A site made of β-strands and their adjoining loops poses a mixed chemical problem: its backbone groups offer hydrogen bonds of strict geometry, while its greasy and charged side chains lie close together. The target here was a TonB C-terminal domain-containing protein from a Bacteroidaceae bacterium, and the binder was a nanobody, numbered sequentially along its chain. All structures, and all gains, losses or neutral effects reported, were computational estimates rather than measurements.

Target sequence: MKIKHLFIIWCIVLFSNNIIAQSGRTIERTISGETYLIDTISLFVKNKNYKLPEGKQCDSFTIEDSSPLEKIFYNFLSKEKMNELVKSKAMVVLRIVCLPSGKIEAVSFLFRKKIFLSLAEIQSLEKKLINTQLKISTYCSGNHYVSMVAPIRFEKYTHVPL

Starting nanobody: QVQLVESGGGLVQAGGSLRLSCAASGFTGPISNMGWYRQAPGKEREFVAAIRWSDGSTYYADSVKGRFTISRDNAKNTVYLQMNSLKPEDTAVYYCAVLAAYEEFPGFYYQYWGQGTQVTVSS

Predicted starting complex, target first:
Amino acid sequence: MKIKHLFIIWCIVLFSNNIIAQSGRTIERTISGETYLIDTISLFVKNKNYKLPEGKQCDSFTIEDSSPLEKIFYNFLSKEKMNELVKSKAMVVLRIVCLPSGKIEAVSFLFRKKIFLSLAEIQSLEKKLINTQLKISTYCSGNHYVSMVAPIRFEKYTHVPL
Amino acid sequence: QVQLVESGGGLVQAGGSLRLSCAASGFTGPISNMGWYRQAPGKEREFVAAIRWSDGSTYYADSVKGRFTISRDNAKNTVYLQMNSLKPEDTAVYYCAVLAAYEEFPGFYYQYWGQGTQVTVSS
Repeated sequence: MKIKHLFIIWCIVLFSNNIIAQSGRTIERTISGETYLIDTISLFVKNKNYKLPEGKQCDSFTIEDSSPLEKIFYNFLSKEKMNELVKSKAMVVLRIVCLPSGKIEAVSFLFRKKIFLSLAEIQSLEKKLINTQLKISTYCSGNHYVSMVAPIRFEKYTHVPL
Repeated sequence: QVQLVESGGGLVQAGGSLRLSCAASGFTGPISNMGWYRQAPGKEREFVAAIRWSDGSTYYADSVKGRFTISRDNAKNTVYLQMNSLKPEDTAVYYCAVLAAYEEFPGFYYQYWGQGTQVTVSS
């Protein structure tokens, strides 16, 4: 009873979207040879071409230095765009798949409130992230990868660190 | 809101002992591991010790093996670092870290950091 409104809505949306209705479906858009999946209801964006690395997901790891990822956001956008995002308290959650070496292999974007970046801006950001190497340690054997989130609040990146 | 509260830092003479504690609260998903890192002035932050929450397995940096012991209290989401035979080289700010599942994203982890506690080992 207490959760019926949320749970029932979720179940209905999942089945209806796949069978009879297109409300809230994922939209595909191609830009510069890359195809993106965009869900305008869940505010989710990913590159369709990225695949999970080989091996098993490892749940035993530490993140020693994520500053290379954060540095991307200090000079990513124009001053005017950044001011707009700070005023609106814009937030996006990055979902990151990373190799034991610290190399980012895949990223997806879950926006809060609205999708406030253009697809071109998202593609530019994705390319910078994929070229980024974090400092991590993993404690699993064999081929493996790790999965992590990085919540990005744009107000944090208003001053470039030295 | 997730909080990590470190305690137990201070000043100690070389050869002495110190016990750090870190209590974690406000998590909405299960903890994968908890551990300790340290950063001396002008140096990069380095791993010290971690304990896997599922089975209690422990991991140590080579520089502290045999001198430091990590332990836990599962019920309190608390880890301890017993530091024995302390050396001036152990002087640093010690940070607690918790790797926990992000409840909205099953299988995805987020690492939370404490504010740190100073450990100073005098010669």

Each design carried two substitutions in the nanobody and was compared with the parent sequence, meaning the best obtained up to that point.

## Design 1

With F to I at position 108 and Y to W at position 109, the predicted hold on the target was far looser. In the parent, these CDR3 neighbors were central: F108 lay against target R95 and S147 to V149, while Y109 touched target D59 and F61 and paired its backbone with S147 and V149. The variant could not be placed reliably, so its new contacts were unknown.

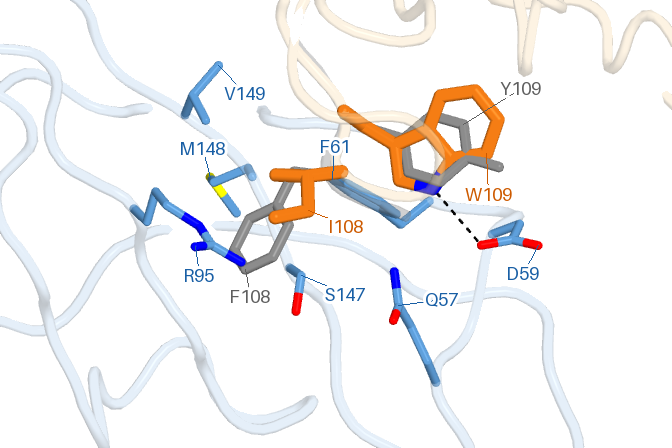
Substitutions at 108 and 109 near target F61, R95 and V149, with old side chains gray, new ones orange and target residues blue. These views use one predicted model apiece and draw its polar contacts as dashes; some don't hold up in repeat predictions, and the text doesn't count them.

## Design 2

The mutant carried E to Q at position 104 and Y to N at position 109; predicted binding was greatly diminished. E104, in CDR3, had formed a salt bridge with target R112, which neutral glutamine cannot reproduce. Asparagine also lacked the ring that had covered target F61. Either loss could have explained the absence of a dependable binding mode.

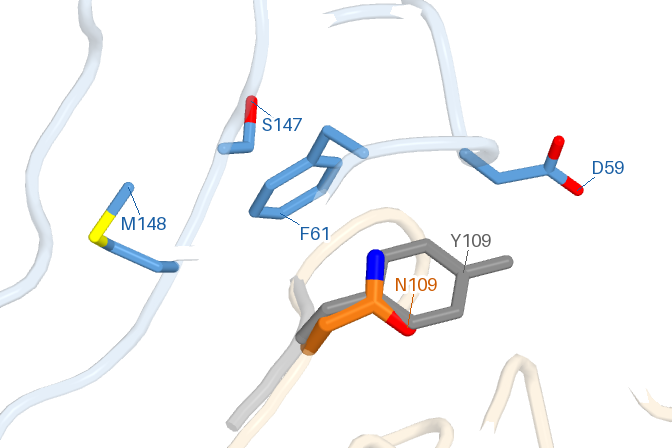
Y to N at position 109, beside target D59, F61, S147 and M148.

## Design 3

S to Y at position 32 with Q to V at position 111 probably impaired binding severely, according to the model. S32 in CDR1 and Q111 in CDR3 had hydrogen-bonded to the target backbone at D59 and I63, respectively. Tyrosine is much longer than serine and valine has no polar side chain, so both bonds may have been lost in this poorly defined complex.

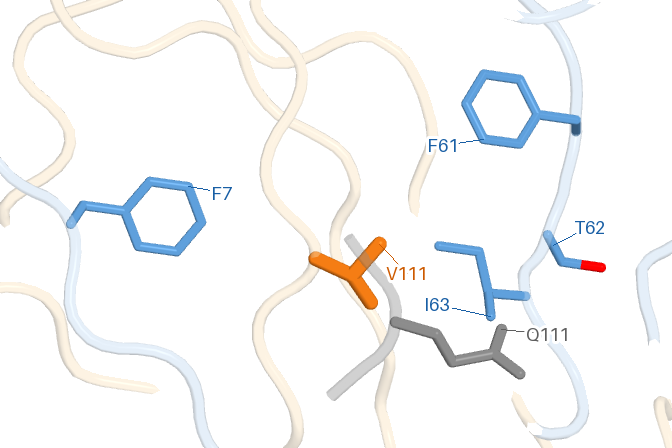
Q to V at position 111, beside target F61, T62 and I63.

## Design 4

When N to E at position 33 and Y to D at position 102 were modeled, the complex was strongly destabilized and its geometry uncertain. N33, in CDR1, had bonded to the backbone of target F61, and Y102, in CDR3, had rested on target V149. The new charges plausibly suited neither setting, one being near acidic target D59 and the other against a hydrocarbon side chain.

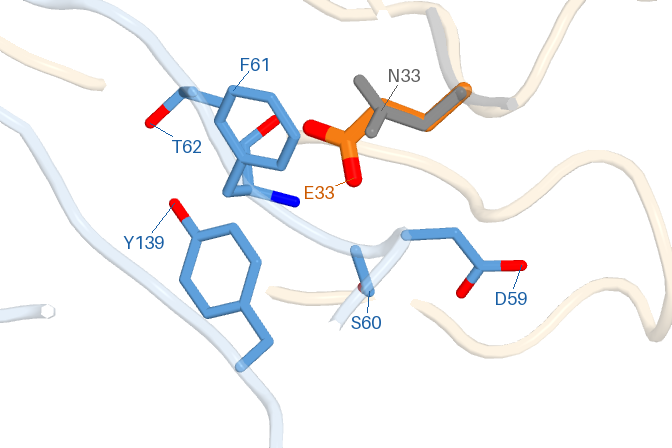
N to E at position 33, overlaid on the parent pose near target D59, S60 and F61.

## Design 5

The model suggested that S to G at position 32 with Y to W at position 110 left affinity lower than before. Glycine removed the hydroxyl available to the backbone of target D59, and tryptophan enlarged a CDR3 ring that had packed against target V149 and P151. The decline was milder than in the preceding designs, but no trustworthy arrangement emerged to reveal its cause.

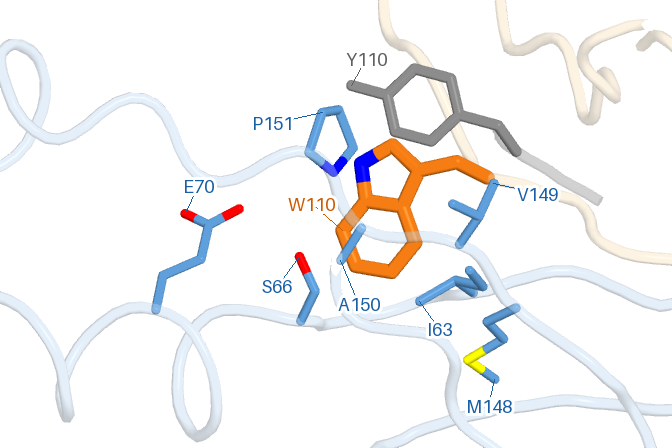
Y to W at position 110, beside target I63, V149 and P151.

## Design 6

Substituting E to N at position 104 and Y to K at position 110 gave a much looser predicted hold than the parent's. The charge pairing with target R112 was again forfeited, and a flexible cation replaced the ring on the nonpolar target pair V149 and P151. Both were plausible liabilities, although the variant's placement remained unresolved.

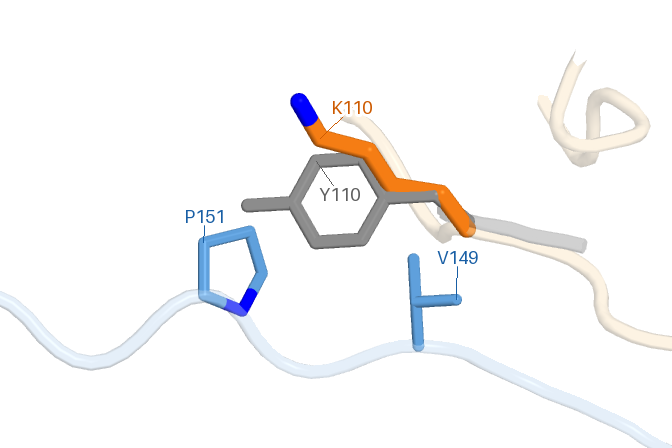
Y to K at position 110, overlaid on the parent pose beside target V149 and P151.

## Design 7

In the mutant with G to F at position 107 and Y to M at position 109, computed binding was sharply diminished, with no settled orientation. G107, in CDR3, had bonded to target Q57 through its backbone, and a bulky side chain may have disfavored that loop shape. Methionine kept position 109 hydrophobic but offered target F61 no flat ring.

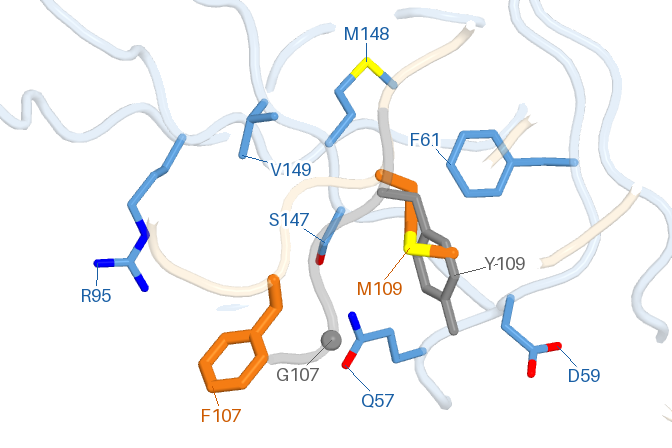
Substitutions at 107 and 109, overlaid on the parent pose near target Q57, D59 and F61.

## Design 8

S to I at position 32 with F to Y at position 108 was predicted to impair binding, though less severely than most earlier pairs. Isoleucine could not supply serine's hydrogen bond to target D59, and tyrosine added a hydroxyl to the ring lying against target R95 and V149. The complex was too uncertain to assign blame.

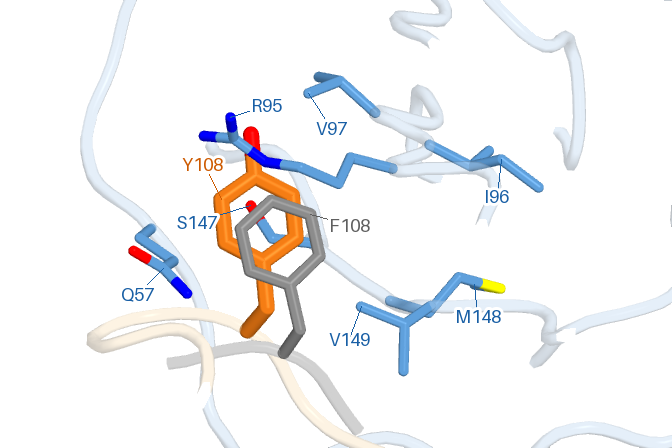
F to Y at position 108, beside target R95, S147, M148 and V149.

## Design 9

Modeling Y to V at position 110 and Q to N at position 111 greatly destabilized the complex. Both side chains became shorter, so valine may have covered less of target V149 and P151, and asparagine may have fallen short of the target backbone at I63. No credible structure was available to confirm this.

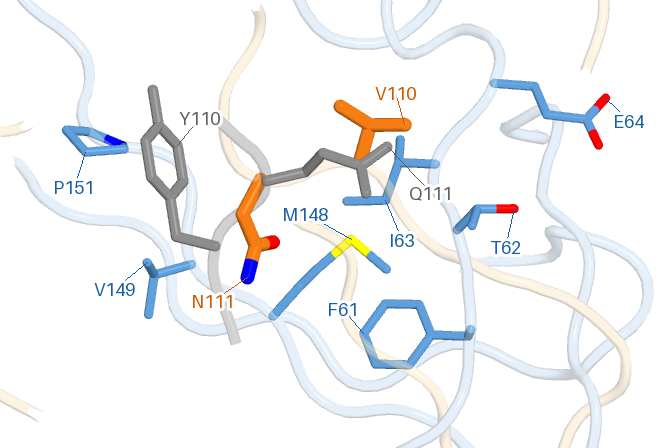
Substitutions at 110 and 111, overlaid on the parent pose near target I63, V149 and P151.

## Design 10

L to F at position 99 with F to I at position 108 left modeled affinity far lower than before, and the contacts undefined. L99, in CDR3, had packed on target F61, where a rigid ring may have fitted poorly. As in design 1, isoleucine at 108 gave up the broad face that had met target R95.

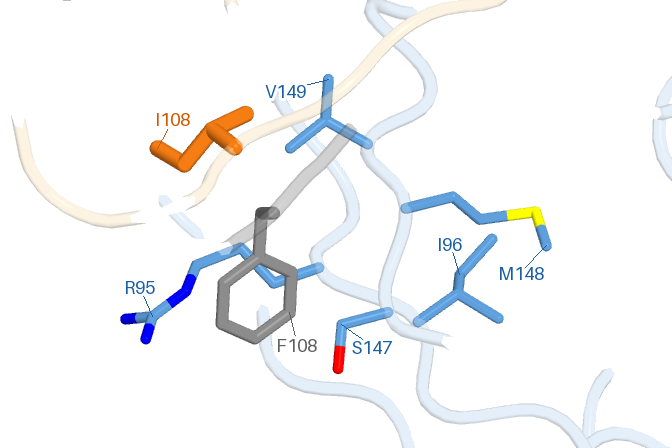
F to I at position 108, overlaid on the parent pose near target R95, M148 and V149.

## Design 11

Judged against the parent, the variant with Y to F at position 102 and G to I at position 107 had a far looser predicted hold and no reliable position on the target. Phenylalanine retained a ring suitable for target V149. Suspicion therefore fell more on branched isoleucine replacing the glycine bonded to target Q57, although neither substitution was tested alone.

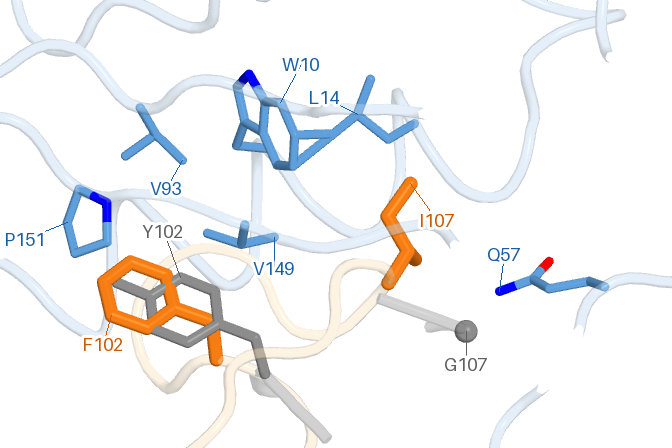
Substitutions at 102 and 107, shown with target Q57, V93, V149 and P151.

## Design 12

This mutant combined L to W at position 99 with Y to V at position 110; expected binding was greatly diminished. Tryptophan may have crowded target F61, where leucine had fitted, while valine again withdrew the ring from target V149 and P151. The resulting structure was too doubtful to interpret.

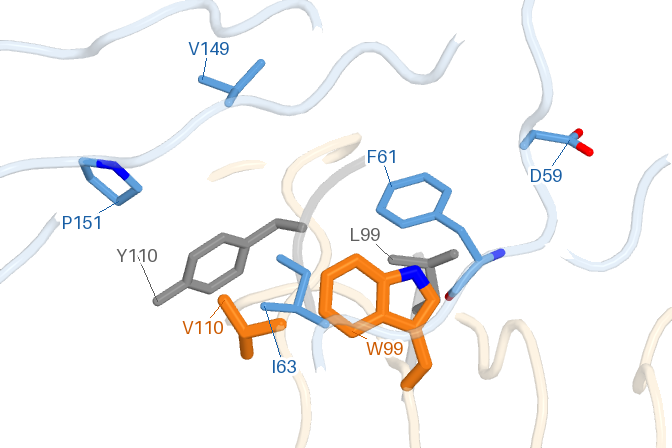
Substitutions at 99 and 110, shown with target F61, V149 and P151.

## Design 13

Y to W at position 59 with F to W at position 108 probably improved binding, by the model's estimate, and this design became the parent sequence. W59, in CDR2, kept the contact with target Y139. W108 retained all of phenylalanine's partners and also reached target I96 and V97, suggesting room for a larger ring, although the two substitutions shared the credit. Elsewhere, nanobody A50 met target Y139 and Q111 met target T62, while nanobody F105 left target V93 and V149.

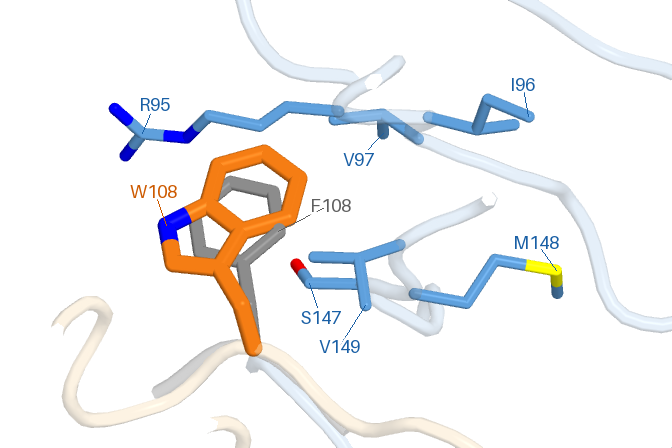
F to W at position 108, beside target R95, I96, V97 and V149.

## Design 14

When N to V at position 33 and R to P at position 52 were modeled, the complex was stabilized, and both were carried into a new parent sequence. N33 had hydrogen-bonded to the backbone of target F61, and R52, in CDR2, to target S60. In their place, V33 packed on target S60 and Y139, and P52 on Y139. Enclosing that ring with compact nonpolar groups apparently outweighed the lost bonds.

Nanobody G107 also gained a backbone bond to target S147. In the framework, Y37 moved its hydrogen bond from target T62 to the I63 backbone, and F47 shifted from target Y139 to E64.

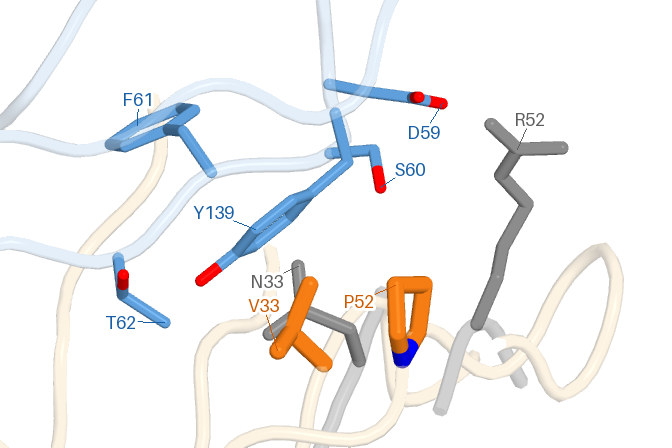
Substitutions at 33 and 52, beside target S60, F61 and Y139.

## Design 15

The model suggested that S to L at position 32 with Q to P at position 111 left affinity far lower than the new parent's. Neither new side chain could hydrogen-bond to the target backbone at D59 or I63, and proline may also have distorted CDR3. No convincing binding mode was found.

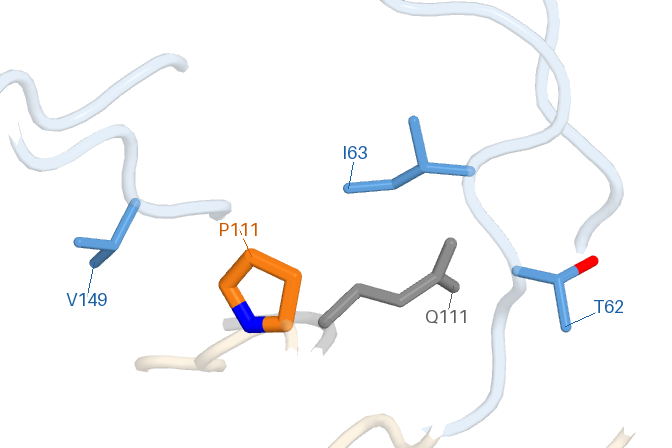
Q to P at position 111, overlaid on the parent pose near target T62, I63 and V149.

## Final sequence and site requirements

Design 14 was the best overall, carrying V33, P52, W59 and W108. It was predicted to be far better than the starting nanobody, with moderate confidence in its interface.

Final nanobody: QVQLVESGGGLVQAGGSLRLSCAASGFTGPISVMGWYRQAPGKEREFVAAIPWSDGSTWYADSVKGRFTISRDNAKNTVYLQMNSLKPEDTAVYYCAVLAAYEEFPGWYYQYWGQGTQVTVSS

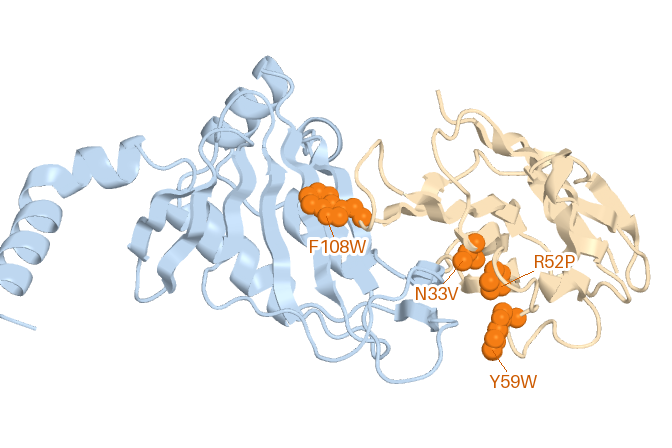
The final complex, with the target pale blue, the nanobody pale orange and side chains differing from the start as orange spheres.

The predictions favored a CDR3 that paired its backbone with target S147 and V149 and presented aromatic side chains. In the final model, nanobody W108 lay on target F44, R95, L110 and V149, Y109 on D59 and F61, and Y110 on V149 and P151. Nanobody Y102 added a ring over target V93, V149 and P151, and L99 supported target F61. A second, largely nonpolar cluster of nanobody V33, A50, P52 and W59 surrounded target Y139.

The predictions also favored keeping glycine at nanobody position 107, glutamate at 104, and the hydrogen-bonding S32 and Q111. Changes to avoid included nonaromatic residues at 108 to 110, charges facing target V149, and added bulk at 99 or 107. Larger rings were not a general remedy, since designs with tryptophan at 99, 109 or 110 were predicted to bind worse. Because substitutions always came in pairs, these preferences for individual positions remained inferences.